Side-chain replacements in a nanobody directed at a thioesterase

The target was 4-hydroxybenzoyl-CoA thioesterase from Sutterellaceae, possibly one domain of it. The site comprised a strand, the loop following it and a nearby helix.

Target sequence: MPTPISQEFIWSARVYFEDTDAGGVVYHASYLKFFERARTEFLRSLGWSQNALLEMKTCAFVVSDLSIQFKRPAKLDDELEIRSTLKSLRRASFVFDQRAYKGETLMTAAEVRVVCIDPLKGVPTAIPSPIFETIEKLLLVNPNATE

Starting binder, a 126-residue nanobody: QVQLVESGGGSVQAGGSLRLSCAASGNIDDIDLMGWFRQAPGKEREGVAALITFREKPYYADSVKGRFTVSLDNAKNTVYLQMNSLKPEDTALYYCAASEEIRVKDLLAADQYDYWGQGTQVTVSA

Residues were numbered sequentially along each chain, without an antibody scheme. Initially, the binder's CDR1 met target R90 and R91, CDR2 faced helix residues F132, E133 and E136, and CDR3 paired its backbone with strand residues K87 and L89. All structures were model-generated, and all binding effects were predicted from them, not measured. Each round made replacements in the binder and compared the result with the best design so far.

Round 1. F54→I in CDR2 was paired with D106→S in CDR3. F54 had packed against target R91 and F132, while D106 only grazed P143. The pair was a predicted winner for binding and was carried forward. I54 kept both contacts, S106 rested against target N144, and binder I31 gained a backbone hydrogen bond to R91. The smaller side chain at 54 may have let the loops settle, but neither replacement was tested alone.

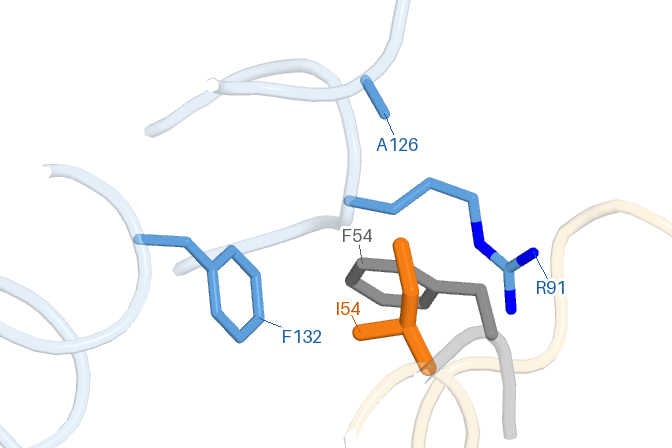
F54→I beside target R91, A126 and F132, with the old side chain gray, the new one orange and target residues blue. These views use one predicted model apiece and draw its polar contacts as dashes; only those that persist from model to model count as bonds in the text.

Round 2. D32→K changed a CDR1 aspartate that packed against target R90 and R91, formed a salt bridge with R91 and hydrogen-bonded to its backbone. Predicted binding dropped sharply, and the variant was discarded. It could not be placed reliably on the target. A positive charge beside two arginines was probably repelled.

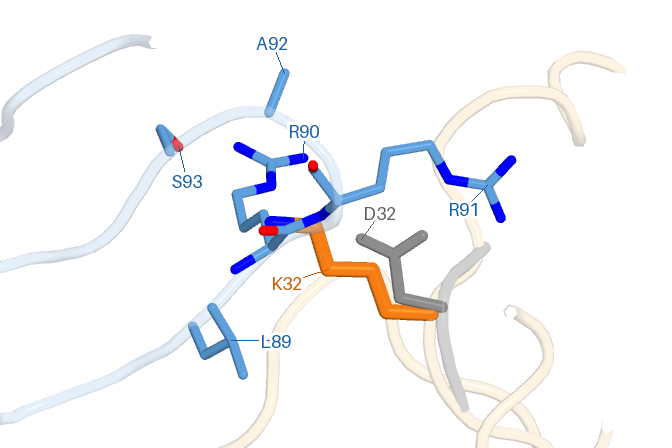
D32→K, overlaid on the earlier design's pose, near target L89, R90 and R91.

Round 3. D32→L changed the same aspartate, the partner of target R91. Scoring suggested better binding, and this became the best design so far. L32 packed against target L89, R90 and F132. The aspartate's polar bonds disappeared, as did some CDR2 contacts with R91 and F132. Covering nonpolar surface between strand and helix was apparently worth more than the salt bridge.

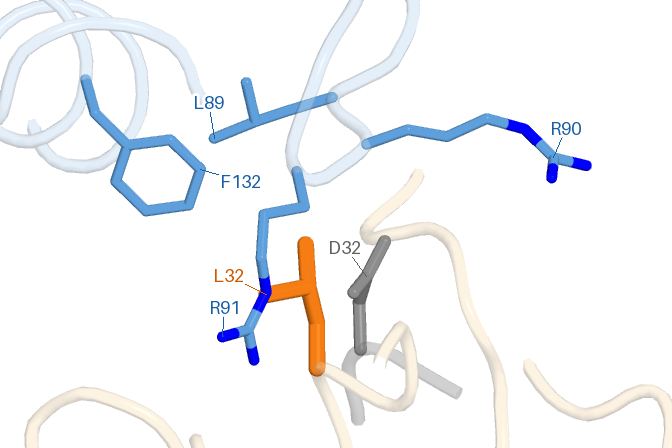
D32→L among target L89, R90, R91 and F132.

Round 4. L32→D was combined with V104→F. L32 had touched target L89, R90 and F132, while V104 in CDR3 packed against K87 and L139 and shared a backbone hydrogen bond with K87. The model suggested that the pair greatly hindered recognition, and it was rejected. D32 regained its bonds to R91 but did not reach F132. F104 kept the backbone bond and packed against L139 and V141. Undoing the leucine's gain probably explained part of the loss.

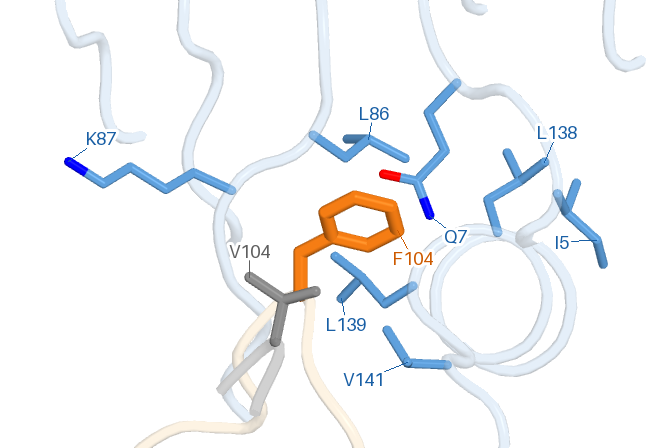
V104→F near target L86, K87, L139 and V141.

Round 5. L32→N accompanied V104→F, again altering the leucine against target F132 and the valine against K87. This binder was a weaker predicted hit than the best design so far and was not kept. N32 hydrogen-bonded to the backbone of R91 but missed F132, and F104 contacted target P4, I5, S6 and L139. The loss was smaller than in round 4, so asparagine appeared preferable to aspartate here, perhaps because a neutral group is easier to shield from water.

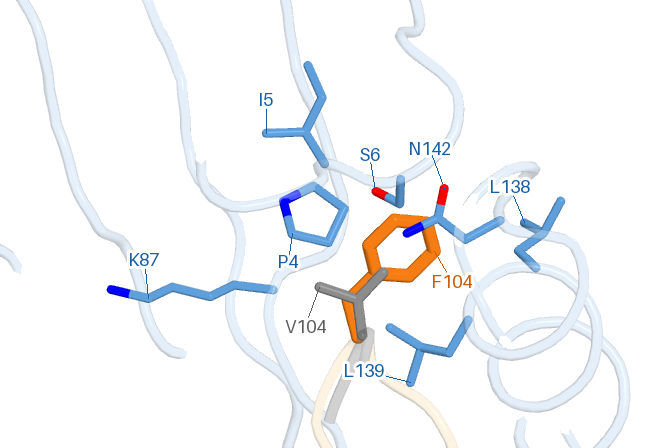
V104→F near target P4, I5, S6, K87 and L139.

Round 6. I54→H and Y59→F both altered CDR2. I54 had packed against target F132, and Y59 only brushed L140. The combination counted as a predicted winner and became the best design so far. H54 retained F132 and added packing and a hydrogen bond to target E136, which binder I102 now also touched. F59 remained peripheral, grazing E147. Histidine plausibly suited neighboring aromatic and acidic residues, although this round did not separate the replacements.

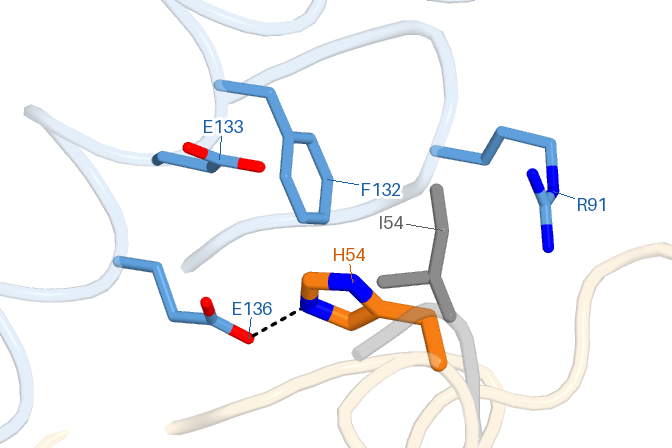
I54→H near target R91, F132, E133 and E136.

Round 7. H54→F changed only the histidine contacting target F132 and E136. Computed binding fell steeply, so histidine stayed. F54 packed against F132 and E133, but both it and binder I102 lost contact with E136. Since phenylalanine offers a ring without a hydrogen-bond donor, the bond to E136 was probably central to histidine's value.

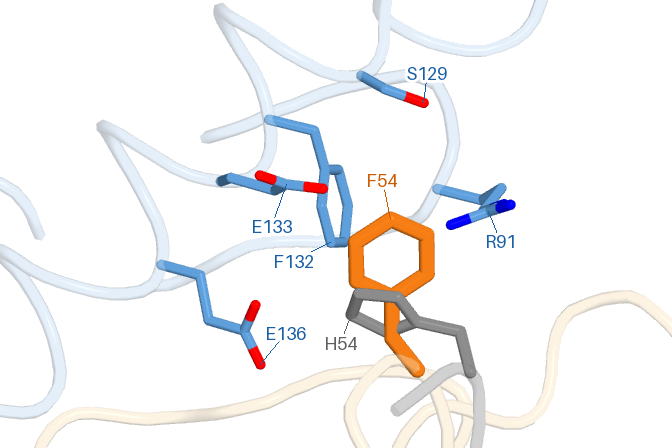
H54→F near target F132, E133 and E136.

Round 8. H54→M was paired with S106→N. H54 had bridged target F132 and E136, while S106 by then had no consistent contact. Scoring pointed to poorer binding, and neither replacement was retained. M54 packed against R91 and F132 without bonding to E136, and N106 just reached P143. The missing bond was a likely cause, with flexible methionine perhaps compensating partly through packing.

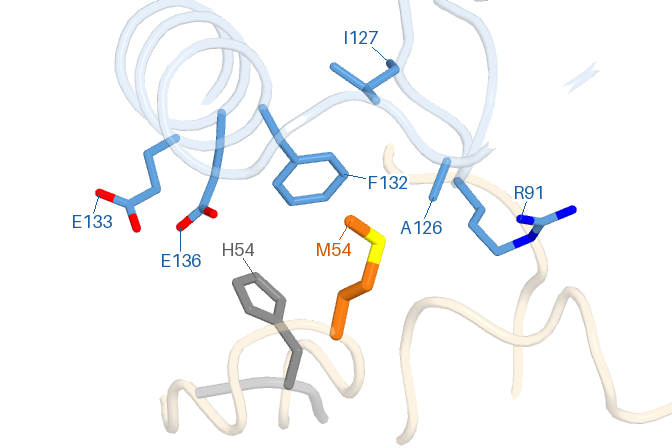
H54→M near target R91, F132 and E136.

Round 9. D30→F and E101→P replaced two acidic residues. D30 in CDR1 had formed a salt bridge with target R91. E101 in CDR3 had bridged to R90 and R113 and hydrogen-bonded to S88. The model indicated severely impaired recognition, and the pair was dropped. F30 merely packed against R91, and P101 against R90. Losing charge pairing with the arginines was the likely cause, though proline may also have strained the loop.

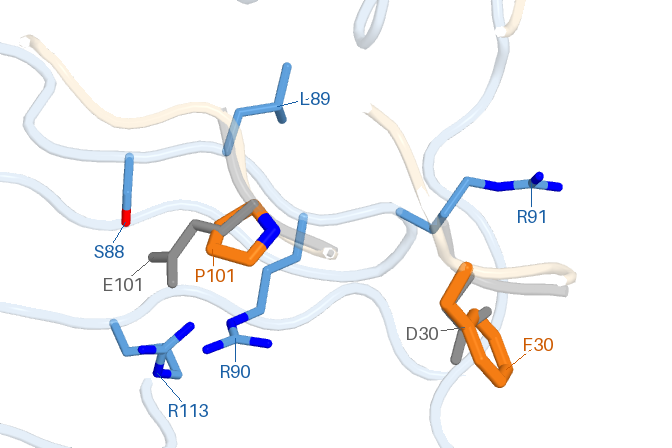
E101→P and D30→F near target S88, R90, R91 and R113.

Round 10. L32→W came with H54→L. L32 had packed against target R90 and F132, and H54 against F132 and E136. The resulting binder was predicted to be a much weaker hit and was set aside. W32 touched R91 and F132, L54 touched only F132, and binder E100 lost its salt bridge to R90. Either tryptophan's bulk or the lost bond to E136 could have been responsible.

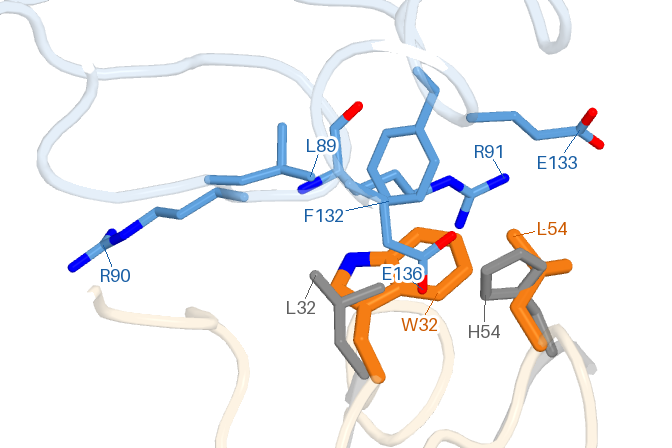
L32→W and H54→L near target R90, R91, F132 and E136.

Round 11. L32→D was joined by V104→Q. L32 had lain against target R90 and F132, while V104 packed against P4 and K87 and bonded to the K87 backbone. The pair was a heavy loser for predicted binding and was not adopted. The binder shifted, Q104 touched only L139, and D32 turned to R91 at the expense of F132. The backbone bond to K87 and the H54 bond to E136 both vanished, suggesting disruption across the interface.

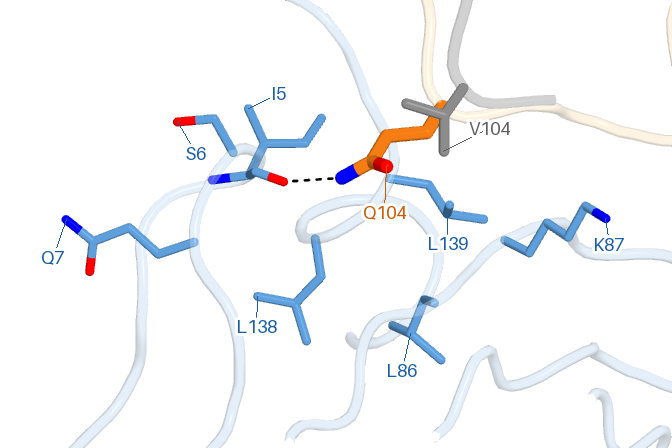
V104→Q near target L86, K87 and L139.

Round 12. L32→W was tested with R55→S. L32 had contacted target R90 and F132, and R55 in CDR2 had formed a salt bridge with E136. Modelled binding declined markedly, and the variant was discarded. W32 again traded R90 for R91, while S55 made no lasting contact. Tryptophan may have been too large and serine too short and uncharged, but their effects could not be separated.

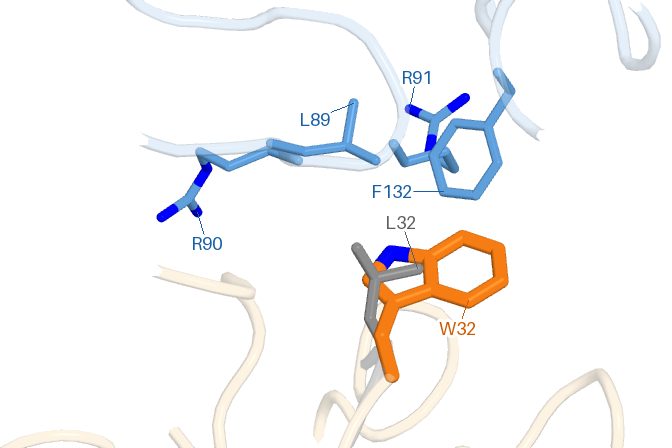
L32→W near target L89, R90, R91 and F132.

Round 13. I102→Y and L107→A altered CDR3. I102 had packed against target E136 and shared a backbone hydrogen bond with L89, while L107 packed against L140. Scoring suggested far poorer binding, and both were rejected. Y102 kept its predecessor's contacts and added packing on L89 and a hydrogen bond to E136, whereas A107 only skimmed P143. Lost nonpolar contact with L140, or crowding by tyrosine, may have outweighed the added bond.

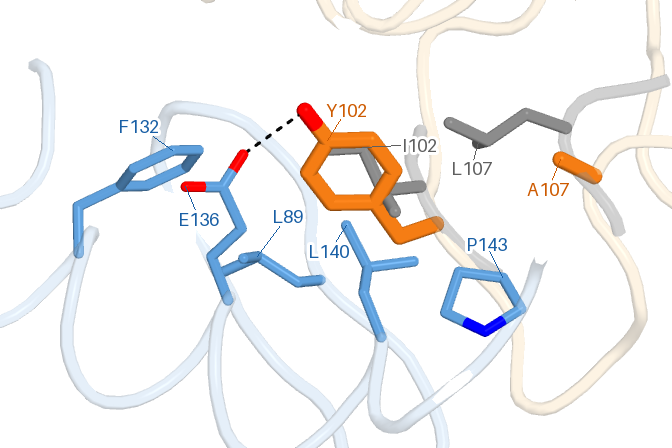
I102→Y and L107→A near target L89, E136, L140 and P143.

Round 14. L32→N and L107→Y replaced the leucines resting on target R90 and F132 and on L140, respectively. According to the model, recognition suffered greatly, and the leucines stayed. The binder moved, N32 bonded to the R91 backbone, and Y107 hydrogen-bonded to E136 while H54 lost that bond. These polar contacts apparently could not make up for the packing given up by the leucines.

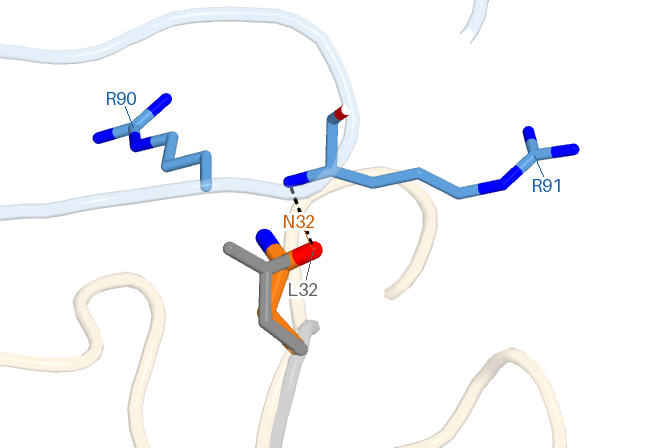
L32→N near target R90 and R91, with the earlier binder overlaid on the new pose.

Round 15. R103→E and L108→N changed two marginal CDR3 residues. R103 had only brushed target K87 and S88, and L108 had no stable contact. This binder was a weaker computed hit and was not carried forward. E103 packed against S88, and N108 stayed clear of the target. The direct contacts did not explain the loss, but neighboring binder L107 left L140, hinting at a change in loop shape.

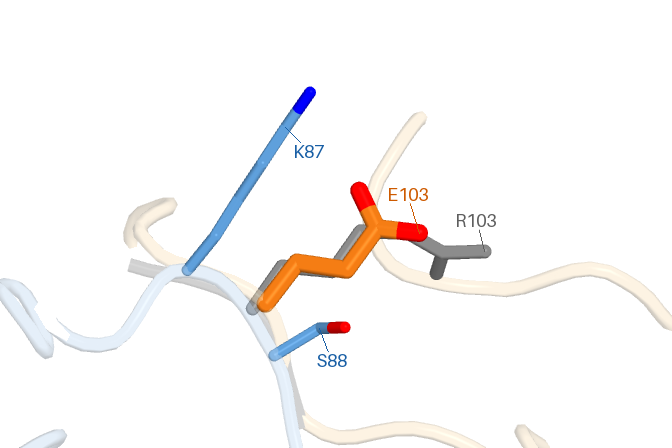
R103→E beside target K87 and S88.

Round 16. D30→S and R55→Y replaced the salt-bridge partners of target R91 and E136, respectively. The pair was a predicted loser by a wide margin and was dropped. S30 hardly reached R91. Y55 packed against E133 and E136 and hydrogen-bonded to E136, while binder H54 lost its packing there. Neutral groups seemed poor substitutes for the charges, though either replacement could have dominated.

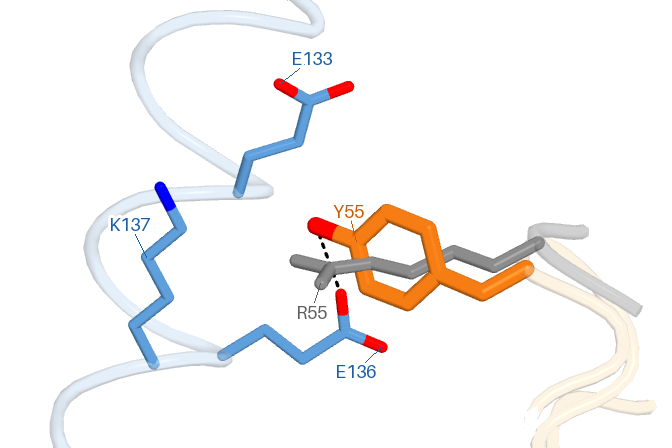
R55→Y near target E133, E136 and K137.

Round 17. E100→I changed a CDR3 glutamate that formed a salt bridge with target R90. Predicted binding stayed about level, and the best design so far was retained. I100 made only glancing contact with L89, R90 and R91. The bridge appeared dispensable, perhaps because binder E101 also paired with R90.

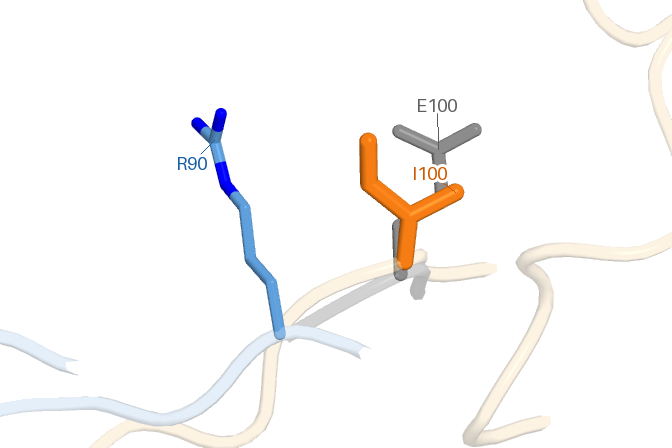
E100→I beside target R90.

Round 18. V104→I added one carbon to the valine that contacted target P4 and K87. Scoring suggested essentially unchanged binding, so valine stayed. I104 preserved the backbone bond to K87 and packed against K87 and L139. A similarly branched nonpolar side chain presumably served equally well.

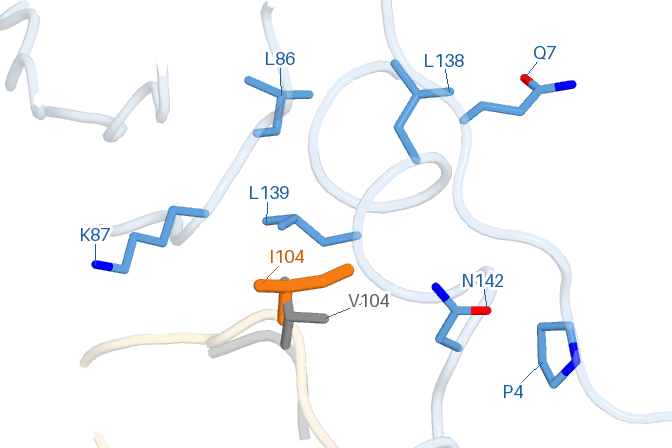
V104→I near target P4, K87 and L139.

The best design overall came from round 6 and differed from the start by D32→L, F54→H, Y59→F and D106→S. Its predicted binding was far better than the starting design's, and its interface was modelled with confidence.

Final binder: QVQLVESGGGSVQAGGSLRLSCAASGNIDDILLMGWFRQAPGKEREGVAALITHREKPFYADSVKGRFTVSLDNAKNTVYLQMNSLKPEDTALYYCAASEEIRVKSLLAADQYDYWGQGTQVTVSA

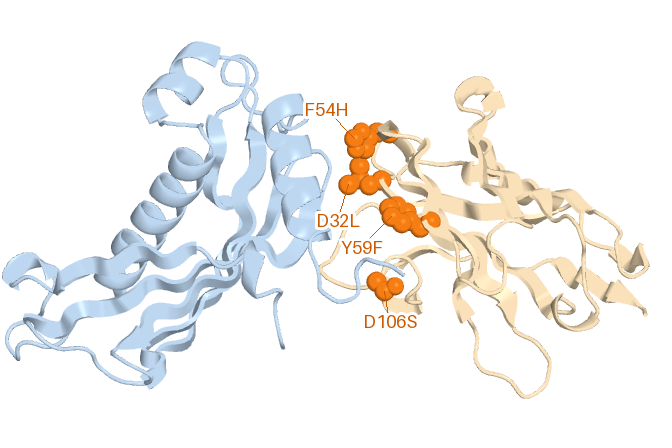
The final complex, with the target pale blue, the binder pale orange and side chains differing from the start as orange spheres.

The predictions favored a binder that combined nonpolar packing with complementary charges. Single replacements gave the clearest evidence for leucine at binder position 32, against target R90 and F132, and histidine at 54, touching F132 while hydrogen-bonding to E136. In CDR3, they allowed valine or isoleucine at 104 and showed little need for glutamate at 100. Paired replacements supported, less directly, keeping binder D30 and E101 opposite target R91, R90 and R113, R55 opposite E136, and L107 against L140. Binder I102 and V104 held the backbone pairing with the target strand.

The predictions disfavored lysine or aspartate at binder position 32 and phenylalanine in place of H54. Variants with asparagine or tryptophan at 32, methionine or leucine at 54, or phenylalanine or glutamine at 104 also fared worse, though always alongside another replacement. New hydrogen bonds did not rescue designs that gave up the leucine packing or the salt bridges at 30 and 55.